# A nanobody against a bacterial single-stranded DNA-binding protein

A phenylalanine on a surface loop marked the site where a 121-residue nanobody met its target, a bacterial single-stranded DNA-binding protein. All structures and binding outcomes here were computed, not measured.

Target sequence: MNNVITNANGVKVKVRVYDIGDGEVDRYTIICVSDKGKDSSGLVYYPVFACSENPFHPQGIGIYVGDYYPYRRHSYDFGKRVKDLASLPEEVIKYIKIITT

Starting nanobody: QVQLQESGGGLVQPGGSLRLSCAASGRTFNILAMSWFRQAPGKEREFVATAYWLGDITFYADSVQGRFTVSRDNAKNTVYLQMNSLKPEDTAVYYCAIFGKYNRSREPDYWGQGTQVTVSS

Folding the sequences together gives this model.
């Protein structure tokens, strides 16, 4: 339940954030659970973004990395689940608030 | 699919000012940021400034910090670059660019055609 955030439009949204560790331009993975989509086959998915500690810096800019399908097997290791979003760098929190709008 | 049109370039004396504009048209959904880059003759294209579409977030290259101001008008899908205290080393073609929200790379999705800025005595 610590994964609820108020986005830049003032709307409460849910995200799952993972941290793969220092030195990665794709250090944080953000699964936008409240922004679900449906593909042409009717399967539900969530958009996934990745960013560095400095997601607004041109060299570490956050990017869309694809979609997450719940109940599907994934080979990707996103790292450790972030339990408390307040522990994230302030710039990463700002980025999450923007991409969830 | 998206067209970018820069305007406002020209010839100016050192210490002068110019204001560039860039209007986006076409399928302009899901803009994350609009940015300015520049390229001087014989040099690689370099980042100048970015305005993020939400959150009043801007970012500047060190070489222009304090002299240039980027701003946006979301209703017009337009970004501006106010350039003050211009120097001869600011002479370049200035390009507008868009980073889309769903961009899979760290390169802009769309580029404008550029506008020439010349700072000369």
């Amino acid at each position: 339940m610590n994964n609820v955030i108020t986005n830049a439009n003032g709307v409460k949204v849910k995200v799952r954030v993972y941290d793969i560790g220092d030195g990665e331009v794709d250090r944080y993975t953000i699964i936008c659970v409240s922004d679900k989509g449906k593909d042409s086959s009717g399967l539900v998915y969530y958009p996934v973004f990745a960013c560095s500690e400095n997601p607004f810096h041109p060299q570490g800019i956050g990017i869309y990395v694809g979609d997450y399908y719940p109940y599907r097997r994934h080979s990707y290791d996103f790292g450790k689940r972030v339990k408390d979003l307040a522990s994230l760098p302030e710039e990463v929190i700002k980025y999450i608030k923007i991409i969830t709008t | 699919q998206v067209q970018l049109q820069e305007s406002g370039g020209g010839l100016v004396q050192p210490g002068g000012s110019l204001r560039l504009s860039c209007a986006a048209s076409g399928r302009t959904f899901n803009i994350l940021a609009m940015s300015w880059f520049r390229q001087a003759p014989g040099k690689e294209r370099e980042f100048v400034a970015t305005a993020y579409w939400l959150g009043d977030i801007t970012f500047y290259a060190d070489s222009v910090q304090g002299r240039f101001t980027v701003s946006r008008d979301n209703a017009k899908n337009t970004v501006y670059l106010q350039m003050n205290s211009l120097k001869p080393e600011d002479t370049a073609v200035y390009y507008c660019a868009i980073f889309g929200k769903y961009n899979r790379s760290r390169e802009p999705d769309y580029w404008g055609q550029g506008t020439q800025v010349t700072v000369s005595s």

Numbering runs sequentially along each chain. Initially, the nanobody's second binding loop, CDR2, lay against target Phe56, while its third, CDR3, reached target Phe49, Ile61 and Tyr64.

## The strand around target Tyr64

Round 1 changed leucine 54 to isoleucine, tyrosine 102 to asparagine and arginine 104 to isoleucine, and the predicted effect on binding was a large reduction from the start. The original residues had touched target Thr101, Phe49 and Tyr64. No reliable pose emerged to explain the loss.

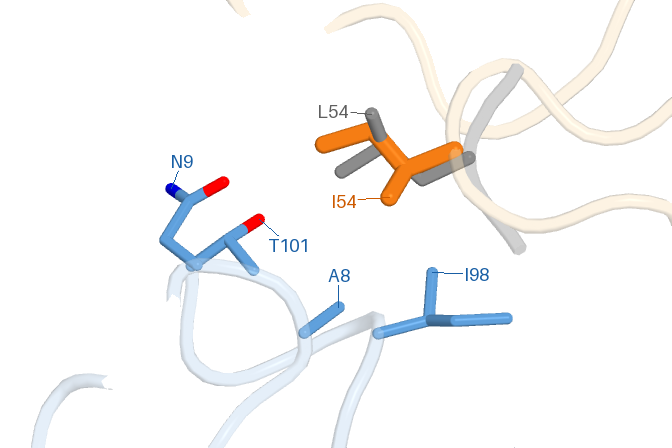
Leucine 54 to isoleucine, with the old side chain gray, the new one orange, and target residues including Ala8, Ile98 and Thr101 blue. Dashes in these pictures mark polar contacts in a single prediction; the discussion ignores those that don't recur across predictions.

With lysine 101 to tryptophan and arginine 104 to valine in round 2, the target was expected to find the nanobody a far looser partner. The lysine had hydrogen-bonded to the backbone of target Ile99 and Thr101. Tryptophan may have been a poor substitute for its flexible, charged arm, but the new pose was uncertain.

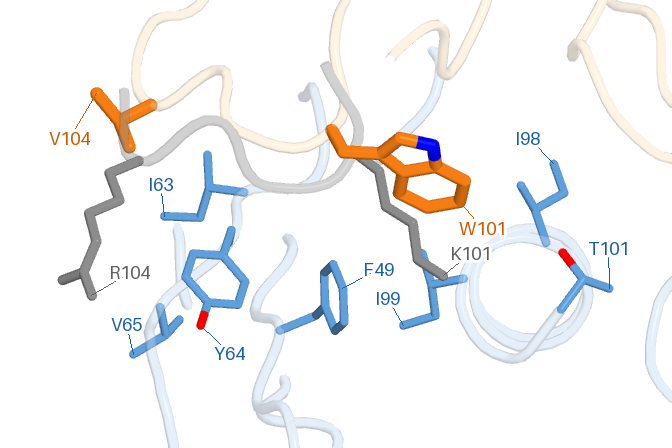
Lysine 101 to tryptophan and arginine 104 to valine, near target Phe49, Tyr64 and Ile99.

After asparagine 103 to tryptophan and arginine 104 to glutamine in round 3, the modelled interface was much less stable. The asparagine had paired backbone to backbone with target Tyr64, against which the arginine rested. The variant could not be placed reliably, leaving the cause open.

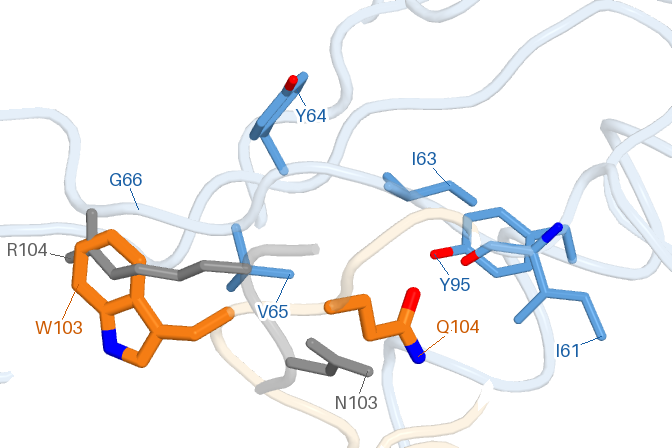
Asparagine 103 to tryptophan and arginine 104 to glutamine, near target Ile63, Tyr64 and Val65.

## Target Phe56 and its surroundings

Following tyrosine 52 to phenylalanine and tyrosine 102 to isoleucine in round 4, predicted affinity decreased sharply. These substitutions removed a hydroxyl bonded to the backbone of target Phe56 and a ring lying against target Phe49 and Tyr64. Either could have mattered, and no dependable structure resulted.

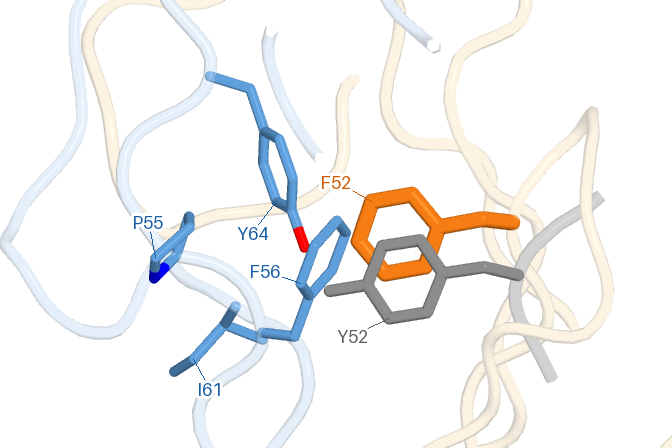
Tyrosine 52 to phenylalanine, near target Pro55, Phe56 and Ile61.

Round 5 examined leucine 32 to asparagine, leucine 54 to isoleucine and asparagine 103 to arginine, and the result was a large loss in computed binding. Binder Leu32 had grazed target Gly62 and Ile98, surroundings that may suit an amide poorly, although the variant's placement was unresolved.

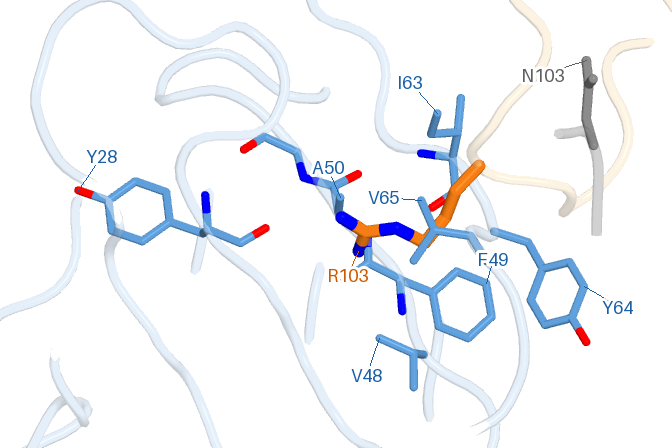
Asparagine 103 to arginine, laid onto the earlier pose near target Phe49, Ile63 and Tyr64.

In round 6, tyrosine 52 to leucine, phenylalanine 59 to tyrosine and phenylalanine 99 to leucine greatly reduced predicted binding. The leucines still touched target Phe56 and Ile61, and the new tyrosine hydrogen-bonded to target Glu91. This perhaps failed to repay the loss of aromatic surface and of the bond to the target Phe56 backbone. The starting nanobody remained the best design so far.

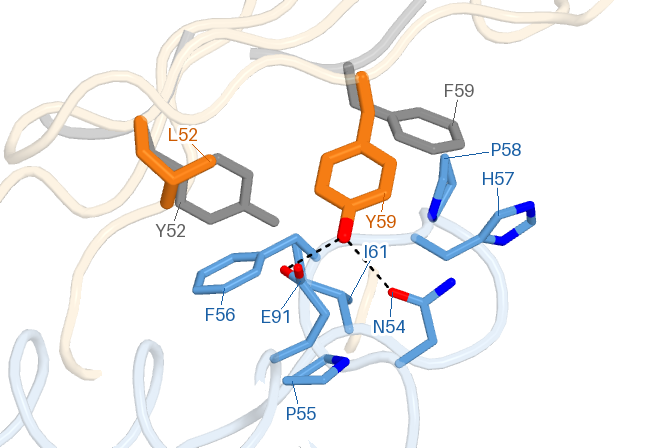
Phenylalanine 59 to tyrosine and tyrosine 52 to leucine, near target Phe56, Pro58 and Glu91.

With tyrosine 52 to asparagine, phenylalanine 99 to tryptophan and serine 105 to isoleucine in round 7, the target was expected to find the nanobody a tighter partner. The tryptophan spanned target Pro58 as well as Ile61, plausibly covering this nonpolar patch more fully. The asparagine gave up the backbone hydrogen bond but lay against target Phe56 and Ile98, while the isoleucine, like the serine, only brushed target Ile63.

Elsewhere, binder Leu32 gained contact with target Phe56 and Tyr95, and binder Asp56 with target Lys94. Binder Leu54 and Phe59 let go of target Thr101 and Pro58, respectively. No substitution could be credited alone, and all three were carried forward.

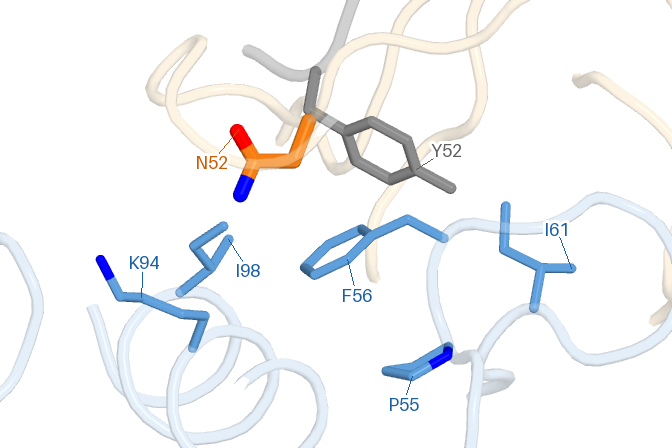
Tyrosine 52 to asparagine, near target Phe56, Lys94 and Ile98.

## The target helix and neighbouring loops

After leucine 32 to isoleucine and isoleucine 57 to serine in round 8, the modelled interface was more stable than in the best design so far. Binder Ile57 had pressed against target Phe56, Glu91 and Lys94. Serine instead hydrogen-bonded to the glutamate and lysine, plausibly a better match for charged neighbours. Binder Ile32 left target Phe56 but retained Ile61, Tyr95 and Ile98.

Binder Asp56 also traded its salt bridge with target Lys94 for a backbone hydrogen bond, and binder Lys101 lost its bond to target Thr101. Both substitutions were kept.

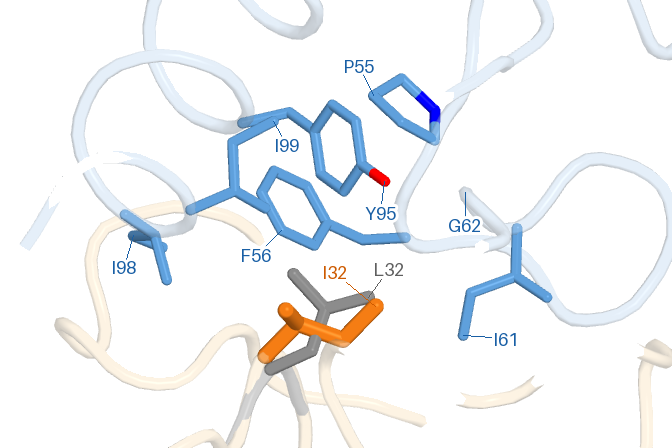
Leucine 32 to isoleucine, near target Ile61, Tyr95 and Ile98.

Following threonine 50 to serine, serine 57 to threonine and arginine 106 to histidine in round 9, predicted affinity decreased against this new reference. The arginine had formed a salt bridge with target Asp26 and hydrogen bonds to the backbone of target Val25 and Ile61, whereas histidine merely rested on target Gly60. That seemed the likeliest cause, since binder Thr57 preserved the bonds to the helix and binder Thr50 had scarcely touched the target.

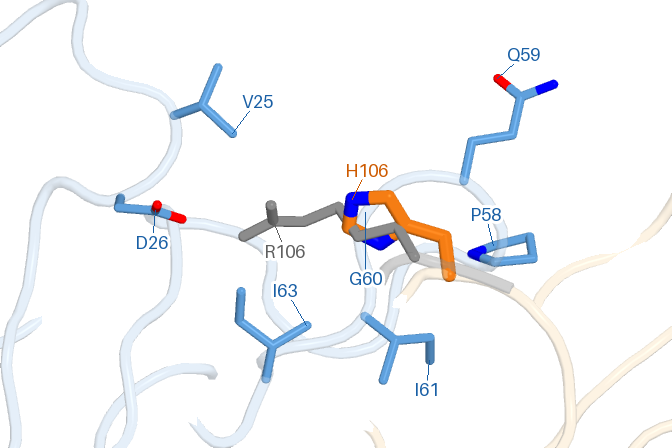
Arginine 106 to histidine, near target Val25, Asp26, Gly60 and Ile61.

Round 10 examined asparagine 52 to phenylalanine and arginine 104 to tyrosine, and the result was a large loss in computed binding. Both rings kept their predecessors' partners, and the phenylalanine added target Lys94. However, the nanobody shifted, separating its Asp56 from target Lys94 and its Ile32 from target Ile61, possibly through crowding beside the helix.

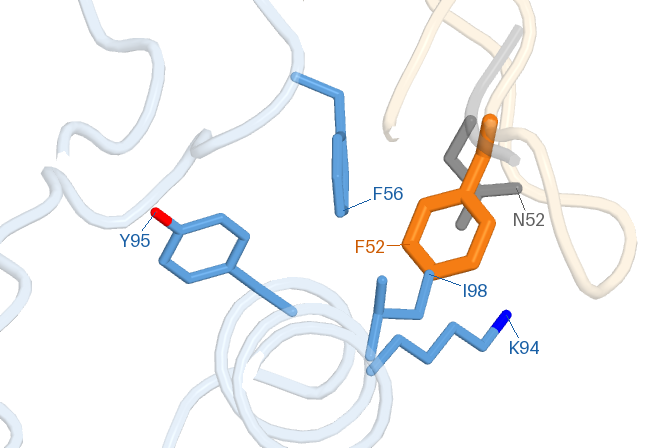
Asparagine 52 to phenylalanine, near target Phe56, Lys94 and Ile98.

In round 11, the predicted effect of aspartate 56 to glutamate and arginine 104 to tryptophan was a steep reduction in binding. Tryptophan covered target Gly66 as well as Tyr64, but glutamate hardly reached target Lys94, which aspartate had held. Conserving the charge did not conserve the contact.

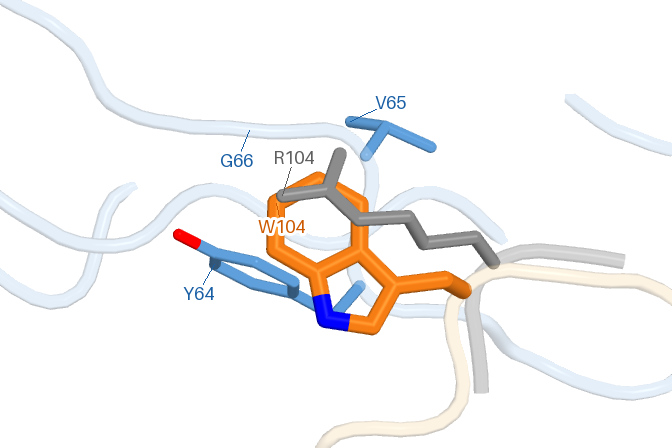
Arginine 104 to tryptophan, near target Tyr64, Val65 and Gly66.

With alanine 33 to aspartate and aspartate 56 to tyrosine in round 12, the nanobody was expected to be a much looser partner. A charge near target Phe56 or a bulky ring beside target Lys94 might have been responsible, but there was no trustworthy pose to consult.

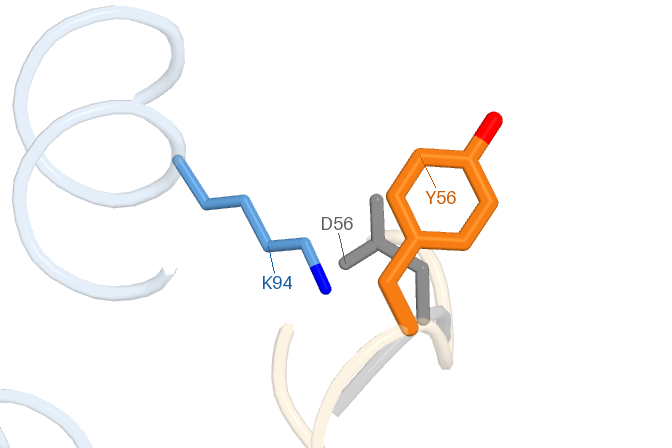
Aspartate 56 to tyrosine, laid onto the earlier pose beside target Lys94.

## Around target Ile61 and the end of the helix

After tryptophan 99 to methionine, lysine 101 to isoleucine and isoleucine 105 to valine in round 13, the modelled interface was far less stable. Methionine kept target Ile61 but lost Pro58, isoleucine abandoned the lysine's contacts with target Phe49 and Ile99, and valine found no steady partner. The nanobody moved, and its Ile32 and Asn52 left target Ile98, suggesting that CDR3 had helped position the other loops.

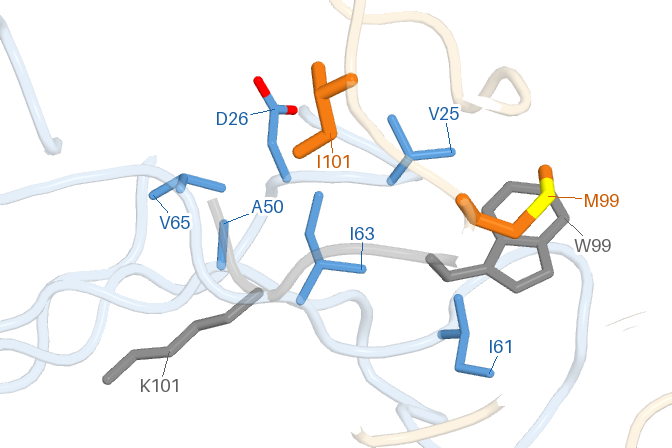
Lysine 101 to isoleucine and tryptophan 99 to methionine, with the old binder laid onto the new pose near target Ala50, Ile61 and Val65.

Following aspartate 56 to tryptophan and arginine 106 to isoleucine in round 14, predicted affinity fell sharply. Hydrophobic residues replaced the charged partners of target Lys94 and Asp26. The pose was undetermined, but isoleucine had no means of reproducing the arginine's salt bridge.

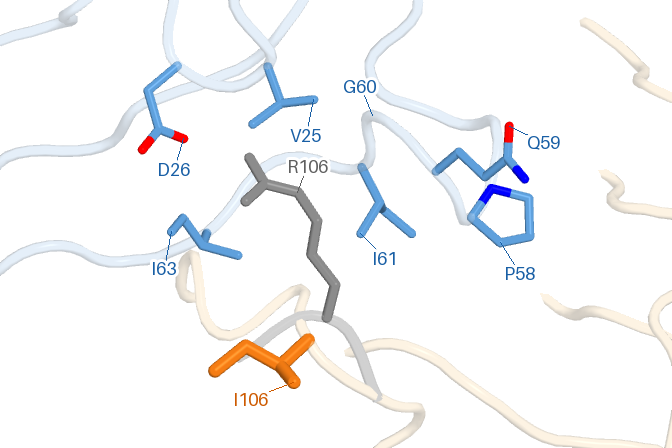
Arginine 106 to isoleucine, laid onto the earlier pose near target Val25, Asp26 and Ile61.

Round 15 examined isoleucine 32 to leucine, asparagine 52 to tyrosine and tryptophan 99 to lysine, and computed binding suffered a large loss. Alongside two reversions, a charge replaced the ring covering target Pro58 and Ile61. That was plausibly costly, though no reliable structure supported the inference.

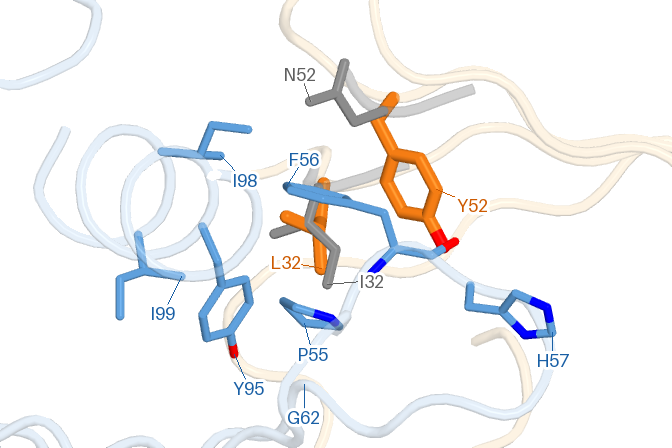
Asparagine 52 to tyrosine and isoleucine 32 to leucine, near target Phe56, Tyr95 and Ile98.

In round 16, the predicted effect of isoleucine 32 to leucine, asparagine 52 to tyrosine and leucine 54 to proline was a large reduction in binding. Tyrosine regained its bond to the target Phe56 backbone, while proline touched target Thr101 instead of Ala8 and Ile98. Binder Asp56 lost target Lys94, and binder Ser57 lost its bond to target Glu91, suggesting that the hold on the helix outweighed the recovered bond.

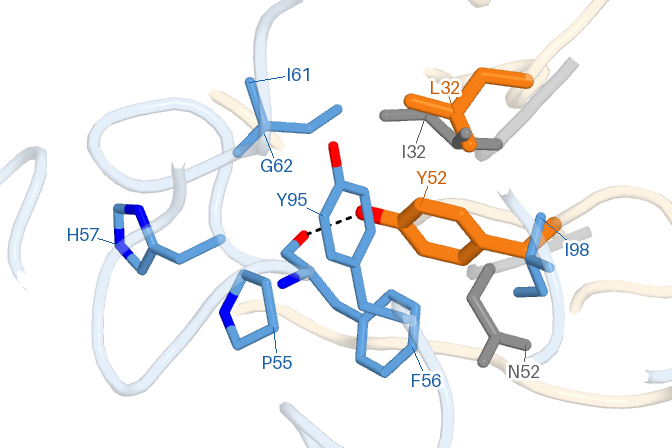
Isoleucine 32 to leucine and asparagine 52 to tyrosine, near target Phe56, Ile61 and Tyr95.

## The whole interface

The round 8 design was the best overall, with far better predicted binding than the start. It carried leucine 32 to isoleucine, tyrosine 52 to asparagine, isoleucine 57 to serine, phenylalanine 99 to tryptophan and serine 105 to isoleucine.

Final nanobody: QVQLQESGGGLVQPGGSLRLSCAASGRTFNIIAMSWFRQAPGKEREFVATANWLGDSTFYADSVQGRFTVSRDNAKNTVYLQMNSLKPEDTAVYYCAIWGKYNRIREPDYWGQGTQVTVSS

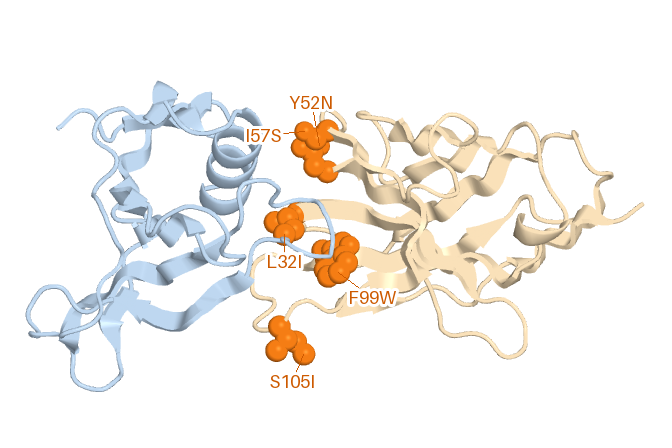
The final complex, with the target pale blue, the nanobody pale orange and side chains differing from the start as orange spheres.

Because substitutions always came in groups, preferences at single positions remained inferences. For the nonpolar surface, the predictions favored a broad aromatic at binder position 99 over target Pro58 and Ile61, and a branched hydrophobe at 32 against target Ile61, Tyr95 and Ile98. Binder Phe47 and Phe59 lined the target's Phe56 loop. Toward the helix, the predictions favored compact polar residues: binder Asn52 beside target Phe56 and Ile98, binder Asp56 at target Lys94, and binder Ser57 bonding to target Glu91 and Lys94.

In CDR3, they favored retaining long, positively charged side chains at 101 and 106 to reach the target backbone and, for 106, target Asp26, with binder Tyr102, Asn103 and Arg104 along target Tyr64. They disfavored combinations that replaced these residues or binder Leu54, enlarged binder Asp56, returned a ring to position 52, or removed the ring at 99.